# Redesigning a minibinder against a Fur family transcriptional regulator

The binder covered a surface formed by the target's N-terminal helix, the end of another helix, and a neighboring strand and loops. Hydrophobic side chains lay there among polar and charged ones. The target was a Fur family transcriptional regulator from Sphingobacteriaceae, and the binder was a helical protein of 78 residues.

Target sequence: MNTIEAQAYENLLLKNGLKRTGARLQVLDVLTHRNSATSQPYLENVIGKDIDRVTLYRILKTFEEKGIIHRVLDKQGTANYAICSSSCTENHHHDEHVHFNCNNCLRVYCLDDVKIPSLKIEKGFKIEDMNLIVSGICKDCNQAN

Starting binder sequence: QSRFERYALEILDMIERRGAGENSLSDDEYAEELMRRARRAIRSFPDEEERRRALAVIKLLIRFNLSRDLSRRIMRRI

Binder helix 1 gathered F4, E5 and A8 around target I4. On helix 3, binder R53 formed a salt bridge with target E5, while binder V57, L60, L61 and F64 supplied nonpolar packing.

All structures and binding changes came from computational prediction and scoring, not from experiments. Each step altered the working design, meaning the best so far, and was judged against it.

## Step 1: L12I

L12I left predicted binding about the same. On binder helix 1, leucine had grazed target N11, and isoleucine instead grazed target Q7. One marginal contact replaced another, and the substitution was not kept.

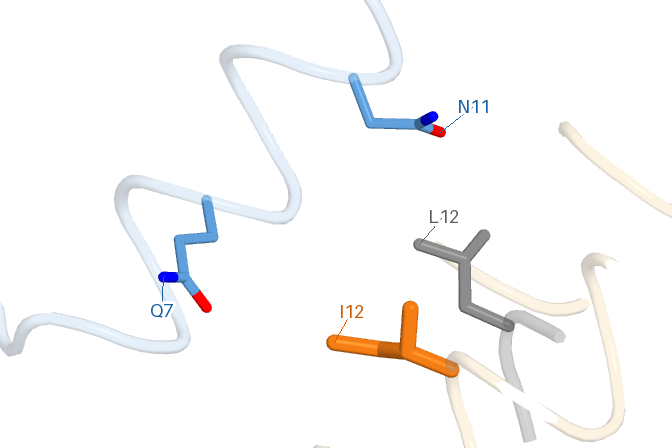
Binder L12I beside target Q7 and N11, with the old side chain in gray, the new one in orange and target residues in blue. Throughout, dashed lines are the polar contacts of just the one model drawn; the discussion ignores those that don't recur across predictions.

## Step 2: F64W

The predicted effect of F64W was neutral. Phenylalanine on binder helix 3 had rested against target L12, I68 and I83, and tryptophan retained L12 and I68. Its larger ring may have offset the lost contact. The working design kept F64.

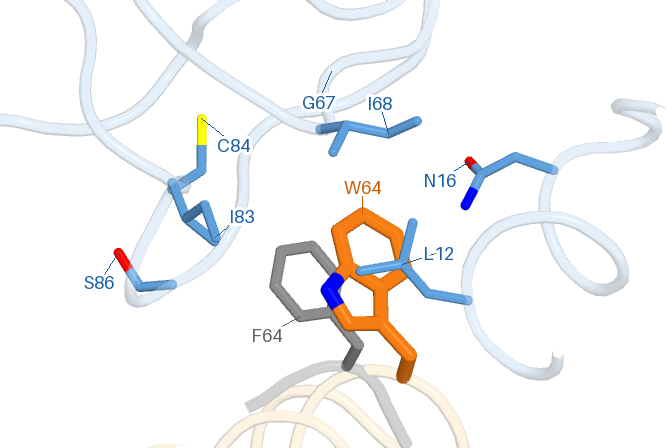
Binder F64W with target residues including L12, I68 and I83.

## Step 3: A56I

A56I was predicted to destabilize the complex. Alanine on binder helix 3 had only brushed target T32 and H33, and the variant could not be placed reliably on the target. A bulky, branched side chain may not have fitted there, so alanine stayed.

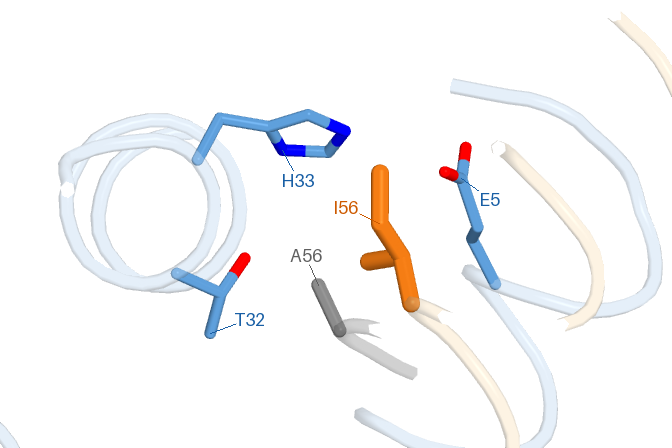
Binder A56I near target E5, T32 and H33.

## Step 4: L12N

With L12N, predicted binding was weaker. Asparagine traded a faint contact with target N11 for one with Q7, and binder N65 lost its hydrogen bond to target N11. That loss, or asparagine's low helix propensity, could have contributed. The substitution was dropped.

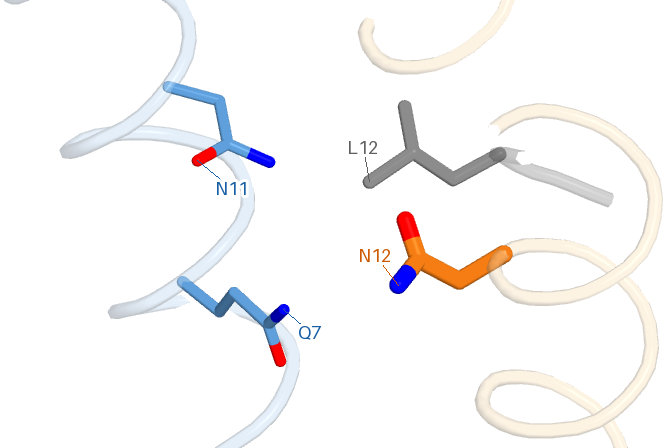
Binder L12N near target Q7 and N11.

## Step 5: E5L and F64Y

The pair E5L and F64Y was inferior by the score and was discarded. On binder helix 1, leucine met target I4 as glutamate had. Tyrosine kept target L12 and reached K15 but left I68 and I83, and binder L60 also lost target I83.

New contacts, including a hydrogen bond from binder R63 to the backbone of target G67, apparently did not compensate. A hydroxyl may have suited the hydrophobic patch poorly, but neither substitution was tested alone.

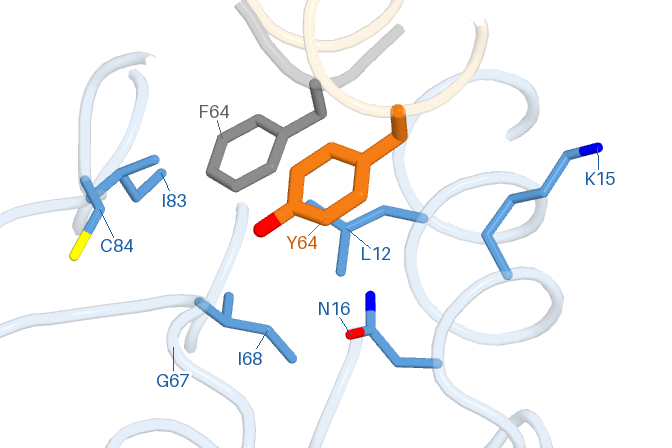
Binder F64Y with target residues including L12, K15, I68 and I83.

## Step 6: E16V

E16V was predicted to stabilize the complex and entered the working design. Both side chains, on binder helix 1, only skimmed target N11. Elsewhere, binder R52 gained a hydrogen bond to the backbone of target H33, and binder F4 parted from target I4. Removing a charge at the rim may have lowered the cost of shedding water, although the local contacts offered no clear explanation.

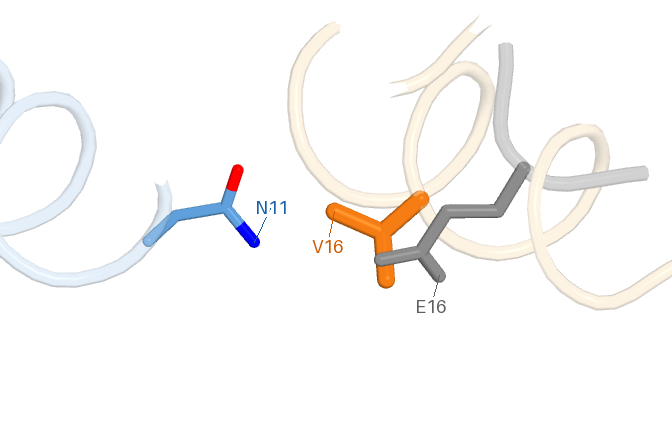
Binder E16V beside target N11.

## Step 7: R68Y

R68Y made no appreciable difference by the score. On binder helix 4, tyrosine settled against target S86 and S87, which arginine had scarcely reached. However, binder R72 came close to target K115, and repulsion between them may have canceled any benefit. R68 was retained.

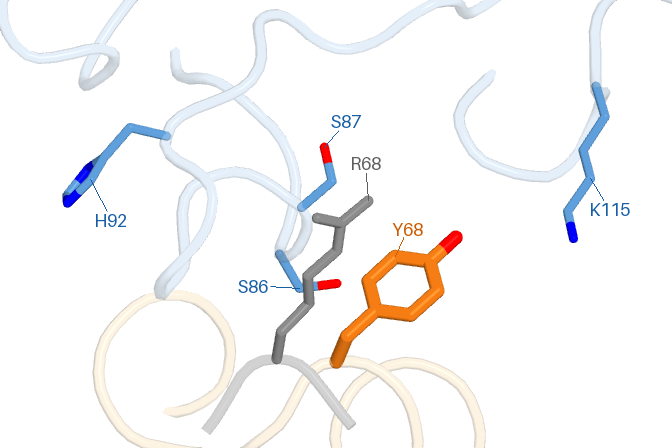
Binder R68Y near target S86, S87, H92 and K115.

## Step 8: R53H and V57D

Together, R53H and V57D had a strongly negative predicted effect. On binder helix 3, R53 had formed a salt bridge with target E5 and a hydrogen bond with target H33, while valine lay against that same glutamate. The variant had no dependable binding orientation and was rejected. Removing a positive charge and adding a negative one beside target E5 plausibly turned attraction into repulsion, though the two effects were not separated.

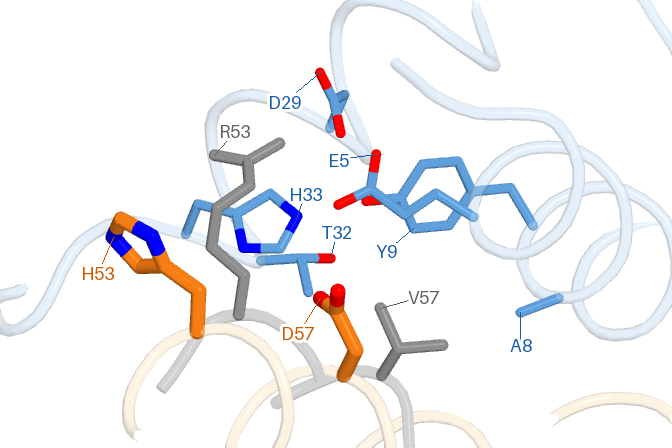
Binder R53H and V57D, laid onto the earlier design's pose, with target residues including E5, A8, Y9 and H33.

## Step 9: S24A

Predicted binding was essentially unchanged by S24A. Neither residue made a lasting contact with the target from this binder loop, and serine remained.

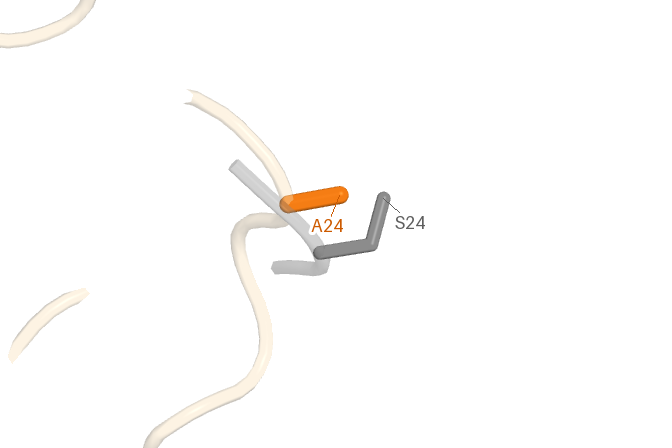
Binder S24A, with no target residue close enough to be drawn.

## Step 10: L12I

L12I, now made alongside V16, was superior by the score and was adopted. Leucine had leaned on target Q7, whereas isoleucine met the hydrophobic target I4. Binder E5 also gained contact with target I4, and binder L61 with target N11, although binder R52 and R53 lost their hydrogen bonds to target H33.

Better enclosure of target I4 may have explained the gain. The same substitution had been neutral in step 1, suggesting that its value depended on the residue at binder position 16, one helical turn away.

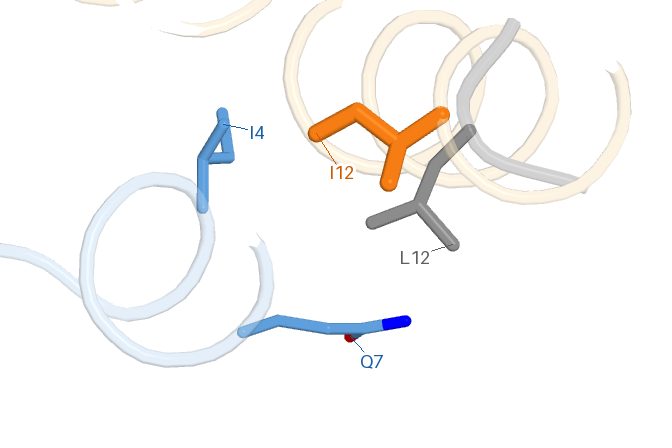
Binder L12I beside target I4 and Q7.

## Step 11: L61Y

The predicted effect of L61Y was negative. Leucine on binder helix 3 had contacted target A8 and N11. Tyrosine kept the former and hydrogen-bonded to the latter, while binder N65 lost its own bond to target N11. The binder's backbone also gained hydrogen bonds to target K15 and S86. Such bonds replace bonds to water, and they may have been worth less than leucine's compact fit. L61 stayed.

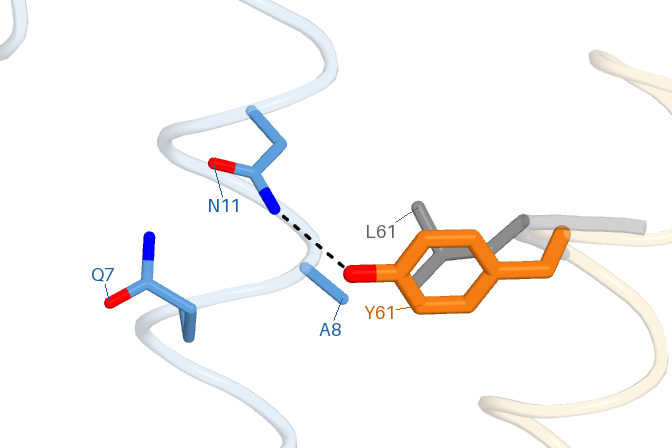
Binder L61Y near target Q7, A8 and N11.

## Step 12: E5P and V57A

Combining E5P with V57A weakened predicted binding, and neither was kept. Proline gave up target I4 and only grazed T3. Valine had spanned target E5, A8 and Y9, whereas alanine reached I4 and E5. Contacts appeared with target N2, T3 and Q7, but proline may have distorted binder helix 1, and alanine may have left a gap. Either could have caused the decline.

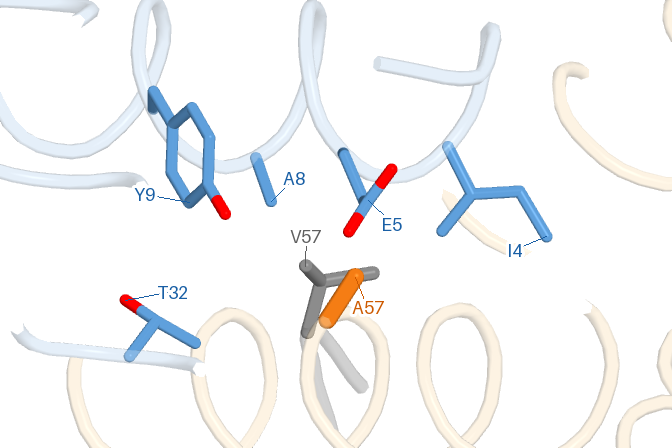
Binder V57A with target I4, E5, A8, Y9 and T32.

## Step 13: A8R

A8R was predicted to destabilize the complex greatly. Like alanine, arginine on binder helix 1 touched target I4, but the binder shifted, separating its L61 from target N11 and its R63 from target S85. The long, charged side chain probably could not fit without displacing the binder. Alanine was retained.

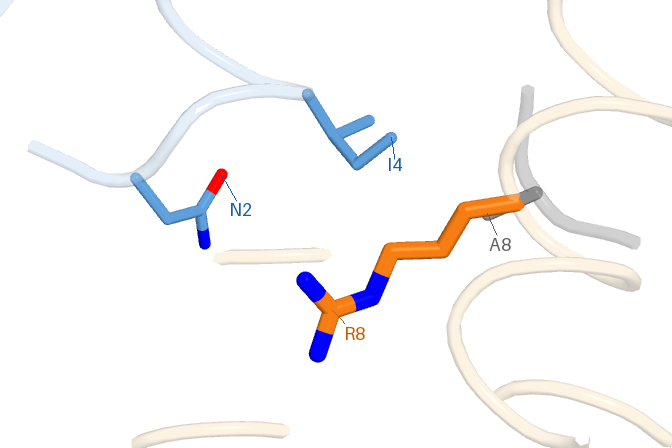
Binder A8R near target N2 and I4.

## Step 14: E5D

E5D was inferior by the score and was set aside. Both acidic side chains lay against target I4, so the contacts did not explain the result. Aspartate's shorter reach and lower helix propensity were possible causes.

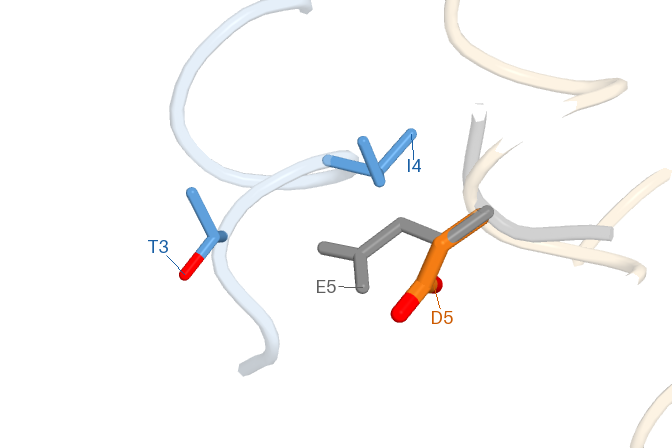
Binder E5D beside target T3 and I4.

## Step 15: S24P and S44A

With S24P and S44A, predicted binding was stronger, and both joined the working design. Neither binder position, in the loop or on helix 2, contacted the target consistently before or after. Binder E5 gained a hydrogen bond to target T3, and binder A54 met target I4, while binder L61 and N65 lost their contacts with target N11.

Proline can stiffen a loop and alanine favors a helix, so the benefit may have arisen through the binder's fold. Neither could be credited alone.

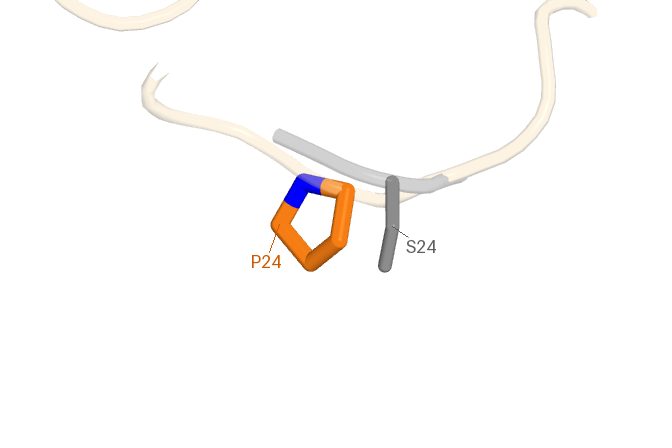
Binder S24P, with no target residue near enough to be shown.

## Step 16: F64L and R68Y

F64L with R68Y made predicted binding much weaker, and both were discarded. Leucine held target L12 but lost I68 and I83, and binder N65 left target K15. Tyrosine brushed target S86, as arginine had, and also K115. Because R68Y alone had been neutral in an earlier working design, loss of the aromatic ring at binder position 64 was the likelier cause.

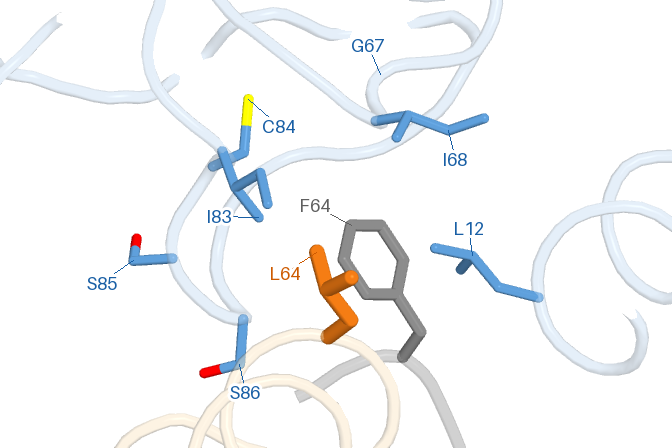
Binder F64L with target residues including L12, I68 and I83.

## The final design and what the target favored

The best design carried L12I, E16V, S24P and S44A. It was far superior to the starting binder by the score, and its interface was predicted with confidence.

Final binder sequence: QSRFERYALEIIDMIVRRGAGENPLSDDEYAEELMRRARRAIRAFPDEEERRRALAVIKLLIRFNLSRDLSRRIMRRI

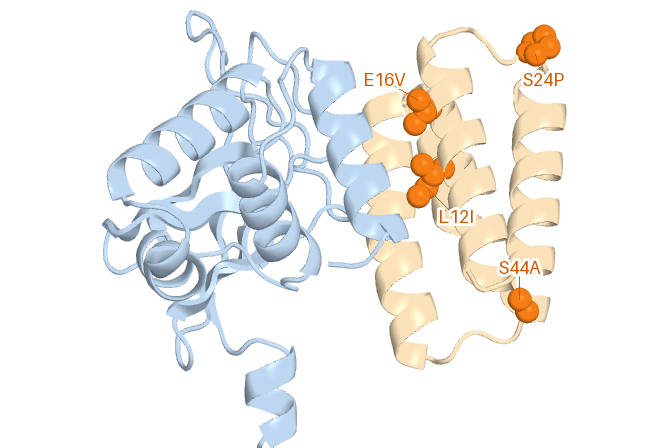
The whole final complex, with the target in pale blue, the binder in pale orange and side chains that differ from the start as orange spheres.

Binder helix 3 carried much of the modeled interface. The predictions favored phenylalanine at position 64, against target L12, I68 and I83, with tryptophan tolerated. They also favored keeping aliphatic V57, L60 and L61 along the target's first helix, positive R53 opposite target E5, and a small residue at binder position 56, although L60 was never varied.

On binder helix 1, the predictions favored glutamate at position 5 and a small alanine at 8, both against target I4, with isoleucine at 12 once valine occupied 16. Away from the interface, they favored binder P24 and A44 as a pair.

The predictions disfavored added bulk at binder positions 8, 56 and 61, aspartate at 5 and asparagine at 12. From paired substitutions, and so less certainly, they also argued against placing an acid beside target E5 or withdrawing from target I68 and I83.